The target was the probable chemoreceptor glutamine deamidase CheD from Acidihalobacter.

Target sequence: MNAENWRRYDIFLNPGEFFFGGEDVRVKTILGSCVAVTLWHPQLHIGGMGHFMLPSRGRGSPRQDDTAWDGKYADEMMHLFMEAIRSAQTRPRDYEIKLFGGGNMFPGLRSHSTQGGVSARNVHAARALMAAYAFKVAGEHLGGEGHRSLVFDLADGAVYLSYRSAITRGDR

Starting minibinder sequence: REITIILRFGKGKKPDVLIARIKNADEKLEEVRKRFKKHMGAEDIEKEIKKIRKIVKRLSKSKKRAIFSRSLSPSISVEIEVR

Backbone model:
């Protein structure tokens, strides 16, 4: 076995971080109420992950023309993905999207908000943005209670999920 | 191979945009540290330099184009690109 054929590089994403790259990378993250969006090109084996914390900045927080998009916000995370997609000379429809996270970290509390808690708003935003951008959603593991841990393998598009009640492995 | 580190400071008012081109990023991380000194304390600087060095090291070994982006605070962001 050629050592170069099996070189894998791990990139860990904290909340608000974004990565887009090639098949020699595994992208890892841990999710509470935040959502991770995975993007994978089945033919080119490129893609990435974004880890957002909130749906949007809200009103009254304008951006400057040349300010970088902030991955803490779902709507801005989409722009990071779109820039990477265009730079790779690909199209949004070429990618498989998967969505993870949005766990309720306070399961004993009843929500009294008409908008729901942060986790529910993030799940809604993720789904709405995928629809608005016409991305092909290939899978979801959203909502529920507790933490998720992910390993996204860009070589084959597999996402290995560990969730408080189950652990999913790519060899299954 | 060229790695570009883009540092942005401030938003919404009078944003500070600092763009640095770094070849041999380990040697250039002192320039990044100097720029962070105006915006954060020493402990936070060392955390961010360690993260940046790790990402740069990973990306410098990749044969593929890659982009990493991170918001360090409401007013500070880092983008690392390998072409």
């Amino acid at each position: 076995m050629n050592a170069e054929n099996w070189r894998r590089y791990d990139i860990f994403l904290n909340p608000g971080e974004f990565f887009f790259g090639g098949e020699d990378v595994r992208v890892k993250t841990i999710l509470g109420s935040c959502v991770a969006v995975t993007l994978w090109h089945p033919q080119l084996h490129i893609g990435g992950m974004g880890h957002f914390m909130l749906p949007s900045r809200g009103r009254g927080s304008p951006r400057q023309d040349d300010t970088a998009w902030d991955g803490k916000y779902a709507d801005e995370m989409m722009h990071l993905f779109m820039e990477a997609i265009r730079s790779a000379q690909t199209r949004p429809r070429d990618y498989e999207i998967k969505l993870f996270g949005g766990g309720n970290m306070f399961p004993g509390l009843r929500s009294h908000s008409t908008q729901g808690g942060v986790s529910a708003r993030n799940v809604h935003a993720a789904r709405a943005l995928m629809a608005a951008y016409a991305f092909k959603v290939a899978g979801e593991h959203l909502g529920g209670e507790g933490h998720r841990s992910l390993v996204f393998d860009l070589a084959d598009g597999a996402v290995y999920l560990s969730y408080r009640s189950a652990i999913t492995r790519g060899d299954r | 191979r060229e790695i570009t580190i883009i540092l942005r400071f401030g938003k919404g008012k009078k944003p500070d945009v600092l763009i640095a081109r770094i070849k041999n990023a380990d040697e250039k991380l002192e320039e990044v540290r100097k720029r962070f000194k105006k915006h954060m304390g020493a402990e936070d600087i060392e955390k961010e330099i360690k993260k940046i060095r790790k990402i740069v090291k990973r990306l410098s070994k990749s044969k593929k184009r890659a982009i990493f982006s991170r918001s360090l605070s409401p007013s500070i962001s880092v983008e690392i690109e390998v072409r």

All structures and binding outcomes described here were computed, and none was measured.

The first candidate introduced Lys64→Arg + Ala66→Gly into the binder and likely lost heavily on binding against the starting design. Lys64, in a loop, had rested against target Gly22, and Ala66, on strand 3, against target Phe19. The variant could not be placed reliably on the target. Glycine may have removed a useful methyl group and loosened the strand, but the two mutations were not separated. The starting design remained the current lead.

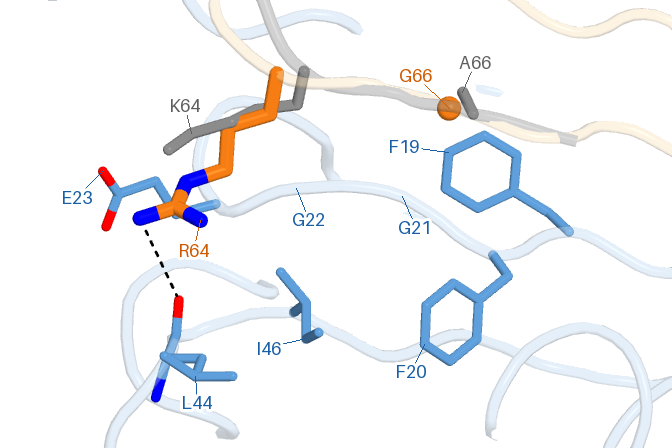
Lys64→Arg + Ala66→Gly near target Phe19 and Gly22, with old side chains gray, new ones orange and target residues blue. Only one of the repeated predictions is pictured each time, with dashes for its possible hydrogen bonds; a bond that most other predictions lack is treated as absent in the text.

Computationally, the binder carrying Ile55→Ala + Ile67→Ser bound far less favorably than the current lead. Ile55, on helix 2, had touched target Ile11, while Ile67, on strand 3, had shared a backbone hydrogen bond with target Phe20. No dependable complex emerged. Serine can make the same backbone bond, so lost hydrophobic bulk or a less stable strand seemed the likelier cause.

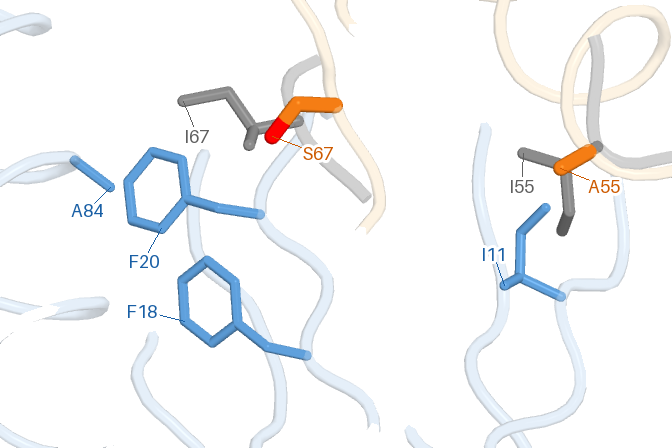
Ile55→Ala + Ile67→Ser overlaid on the earlier pose, beside target Ile11, Phe18 and Phe20.

Ala66→Met + Phe68→Asn was predicted to reduce affinity sharply. These strand 3 residues had covered target Phe19 and target Ile11, Leu13 and Glu17, respectively. The new binding geometry was uncertain, but a small polar amide would be a poor substitute for an aromatic ring on that largely nonpolar patch.

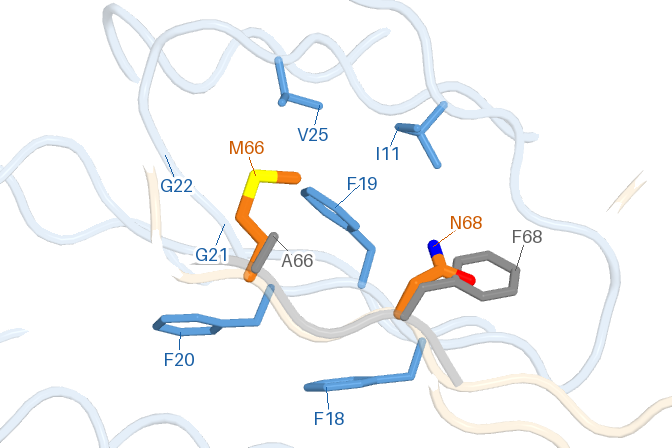
Ala66→Met + Phe68→Asn overlaid on the earlier pose, near target Ile11 and Phe19.

Against the current lead, Lys51→Asn + Ala66→Asp likely lost by a wide margin in predicted binding. Lys51, on helix 2, had only grazed target Asn14 and Glu17. With no trustworthy structure to inspect, suspicion fell on the aspartate, which would bring a charge against the ring of target Phe19.

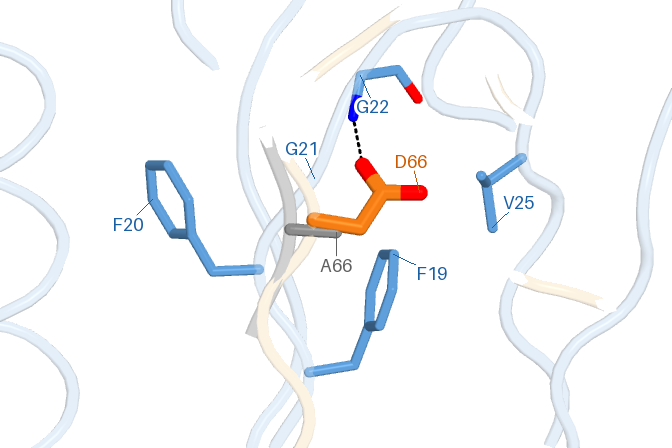
Ala66→Asp beside target Phe19, Phe20 and Val25.

The candidate carrying Arg8→Ile + Pro15→Gln was computed to bind much more weakly than the current lead. Arg8, on strand 1, had leaned on target loop residues Thr67 and Ala68, and the binder's loop residue Pro15 had just brushed Thr67. The variant found no well-defined position, perhaps because isoleucine lacks arginine's reach or because proline had stiffened its loop.

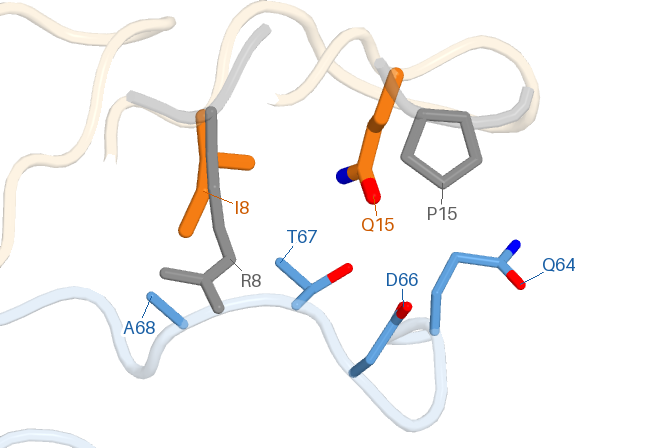
Arg8→Ile + Pro15→Gln superimposed on the earlier pose, near target Thr67 and Ala68.

In the modelled complex, Arg8→Leu + Ile67→Met was strongly affinity-reducing. Neither the contact with target Thr67 and Ala68 nor the pairing with target Phe20 could be confirmed, since the placement was unreliable. Leucine gives up arginine's polar tip, and methionine the β-branching that favors a strand, and either could have mattered.

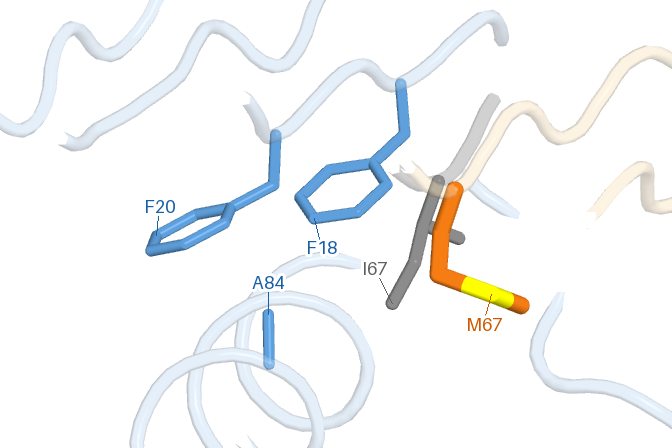
Ile67→Met superimposed on the earlier pose, beside target Phe18, Phe20 and Ala84.

Against the current lead, Pro15→Ile + Ala66→Gln likely suffered a large loss in computed binding. The prediction did not settle on a binding mode. Because Pro15 had hardly met target Thr67, a plausible difficulty was fitting a long polar side chain where alanine had lain against target Phe19.

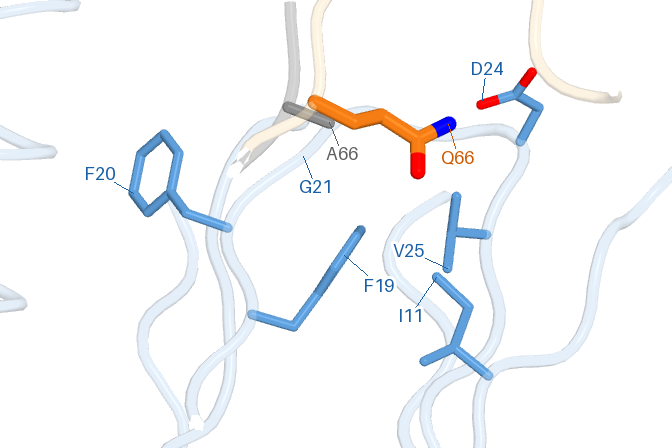
Ala66→Gln among target Ile11, Phe19 and Val25.

Computationally, the binder with Arg8→Phe + Lys11→Arg compared very unfavorably with the current lead. Lys11, in a loop, had made no lasting target contact, and the new interface was unresolved. The result suggested that a rigid ring could not stand in for flexible, charged Arg8 beside target Thr67 and Ala68, although that mutation was not tested alone.

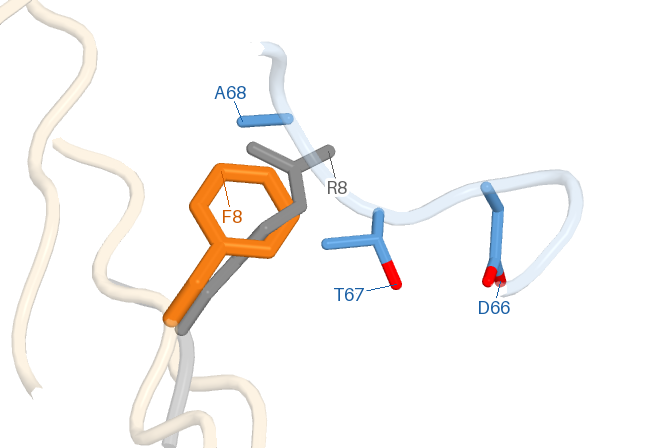
Arg8→Phe laid onto the earlier pose, near target Asp66, Thr67 and Ala68.

Lys61→Leu + Ile67→Leu was predicted to be affinity-reducing. Lys61, on helix 2, had lain against target Tyr9, and Ile67 had paired with target Phe20. Both leucines offered nonpolar surface, yet no reliable arrangement resulted, so the contacts left the loss unexplained. The starting design was still the current lead.

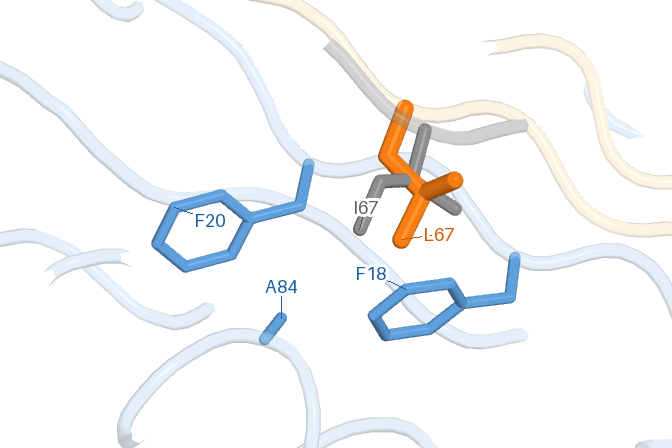
Ile67→Leu beside target Phe18, Phe20 and Ala84.

Against the current lead, Arg58→Lys + Lys63→Arg likely won by a wide margin in predicted binding. On helix 2, Lys58 kept arginine's contact with target Ile11 and also met target Asp10, hydrogen bonding to its backbone. Arg63, like the loop lysine before it, only skimmed target Asp24. Nearby, binder Leu59 moved from target Phe19 to Tyr9, which also gained binder Ser62 and lost binder Lys61. Both mutations preserved charge, so the gain may have reflected geometry, with lysine's compact amine suiting the target's backbone. Both were carried forward.

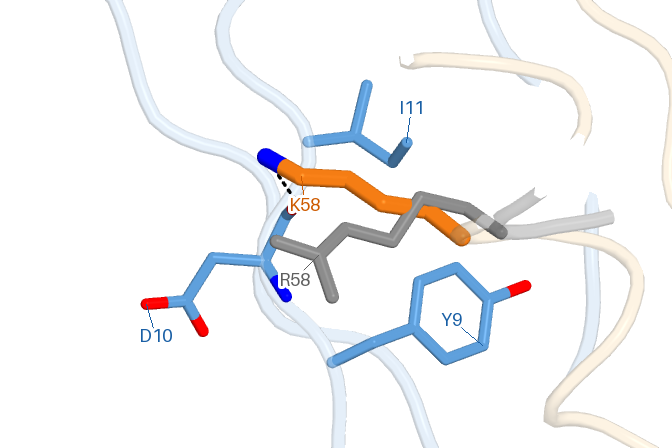
Arg58→Lys alongside target Tyr9, Asp10 and Ile11.

Computationally, the binder carrying Ser62→Leu + Ser77→Thr bound more favorably than the current lead. The loop residue Ser62 had touched target Tyr9 and hydrogen bonded to target Asp24. Leucine gave up that bond and nestled among target Tyr9, Phe19 and Val25, where burying nonpolar surface probably repaid the loss. On strand 4, position 77 merely traded a glancing contact with target Ala68 for one with Trp69. The binder's Arg63 gained a backbone hydrogen bond to target Asp24, while its Glu79 came close to the like-charged target Glu83. This candidate became the current lead.

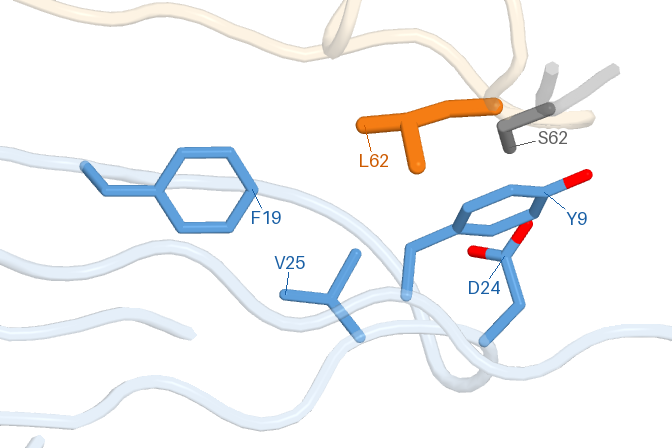
Ser62→Leu among target Tyr9, Phe19, Asp24 and Val25.

For the binder in complex with the target, Ser69→Ala + Glu79→Lys was predicted to enhance affinity. On strand 3, Ala69 retained serine's backbone hydrogen bond and packing with target Phe18 and also touched target Leu80. On strand 4, Lys79 turned the likely repulsion from target Glu83 into a salt bridge. Binder Arg8 gained a hydrogen bond to the backbone of target Ala68, though it also neared the positive target Arg57. The charge reversal offered the simplest explanation, but was not isolated. Both mutations were kept.

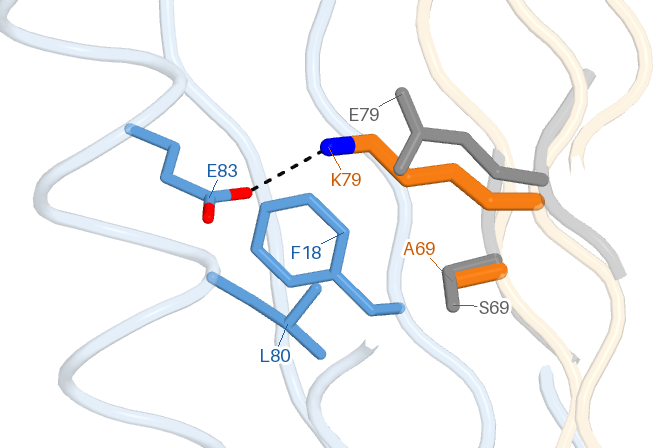
Ser69→Ala + Glu79→Lys with target Phe18, Leu80 and Glu83.

Against the current lead, Leu62→Tyr + Thr77→Val likely lost heavily on modelled binding. Tyrosine still touched target Tyr9 and Val25 and added a hydrogen bond to the backbone of Gly22, but it no longer met Phe19. Binder Leu59 also left Phe19, and binder Arg63 lost its contact with target Trp6 and its backbone bond to Asp24. Valine sat against target Asp70 as threonine had, suggesting that the bulkier tyrosine had disturbed the loop.

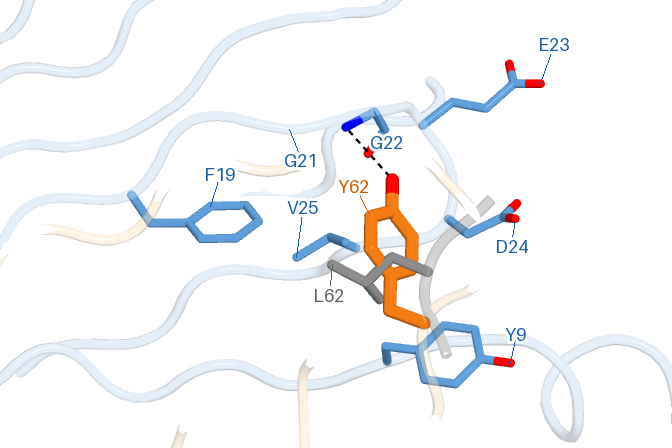
Leu62→Tyr among target Tyr9, Phe19, Gly22 and Val25.

The candidate with Gly12→His + Lys58→Arg was computed to bind far less well than the current lead. Loop position 12 made no persistent target contact before or after. Arg58 formed a salt bridge with target Asp24 in place of lysine's contacts with Asp10 and Ile11, and the binder shifted. Its Phe68 left target Ile11, and its Arg8 and Arg65 lost hydrogen bonds to the backbones of target Ala68 and Ser87. The new ion pair apparently did not offset these losses.

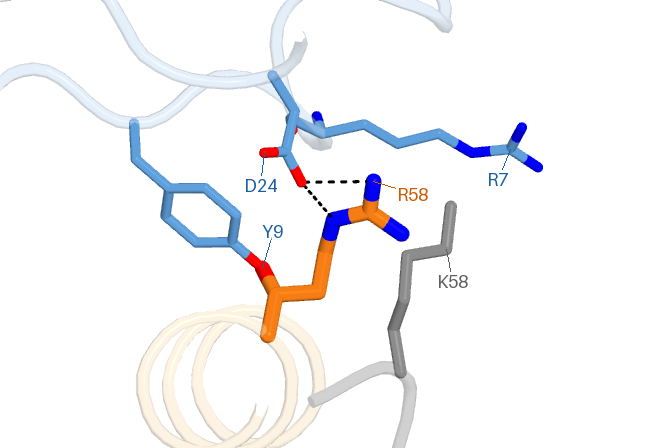
Lys58→Arg near target Arg7, Tyr9 and Asp24, with the old binder laid onto the new pose.

Gly12→Ser + Phe68→Asn was predicted to lower affinity greatly. Phe68 had spanned target Ile11, Leu13, Glu17 and Phe19, whereas Gly12 had no regular partner. No credible complex was obtained. As in the earlier candidate with Asn68, removing the aromatic ring was the probable cause, though again a second mutation was present.

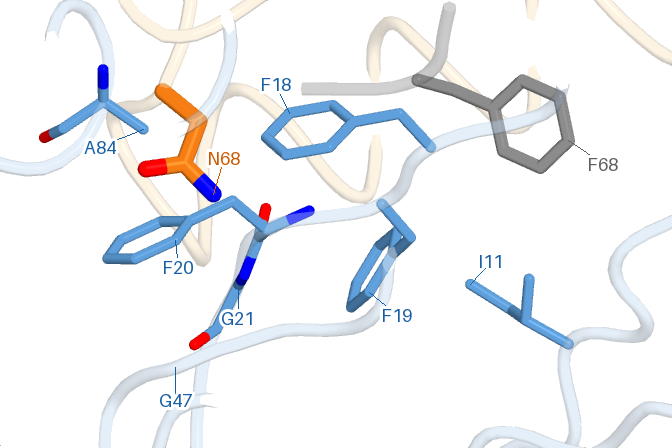
Phe68→Asn overlaid on the earlier pose, near target Ile11, Phe18 and Phe19.

Against the current lead, Leu62→Ser + Ala69→Ser likely fell far behind in predicted binding. Ser62 kept target Tyr9 and recovered its hydrogen bond to Asp24, but abandoned Phe19 and Val25. Binder Leu59 also lost Phe19, and binder Arg8 its bond to target Ala68. Ser69 preserved alanine's contacts with target Phe18 and Leu80, which pointed to position 62 as the costlier reversion.

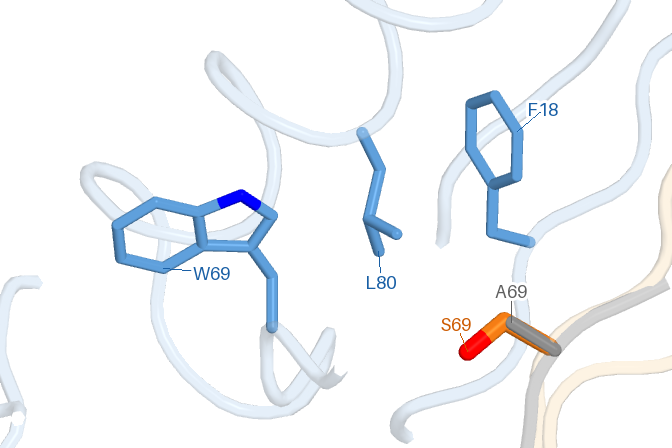
Ala69→Ser beside target Phe18, Trp69 and Leu80.

The best design overall carried Arg58→Lys + Ser62→Leu + Lys63→Arg + Ser69→Ala + Ser77→Thr + Glu79→Lys. It had a confidently modelled interface and was predicted to bind far better than the start.

Final sequence: REITIILRFGKGKKPDVLIARIKNADEKLEEVRKRFKKHMGAEDIEKEIKKIRKIVKKLSKLRKRAIFARSLSPSITVKIEVR

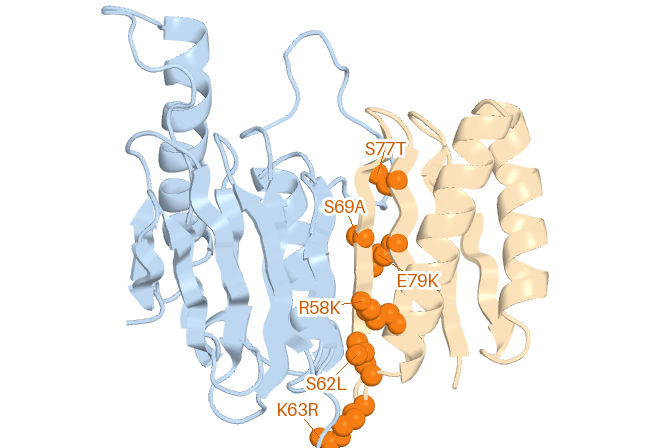
The whole final complex, with the target pale blue, the binder pale orange and side chains that differ from the start as orange spheres.

The predictions favored a binder whose strand 3 paired with the backbone of target Phe18 and Phe20 through positions 69 and 67. Along that strand they preferred a small Ala66, a β-branched Ile67 and an aromatic Phe68 over the target's nonpolar patch. Beside it, they favored an aliphatic Leu62 among target Tyr9, Phe19 and Val25. Basic binder residues completed the interface, with Lys58 at the backbone of target Asp10, Lys79 opposite target Glu83, and Arg8 and Arg63 forming salt bridges with target Asp70 and Glu23.

The mutations to avoid appeared to be glycine or larger side chains at binder position 66, replacements of Ile67, asparagine at 68, nonpolar residues at 8, serine or tyrosine at 62, and arginine at 58. Because every candidate changed two residues, each of these preferences remained an inference.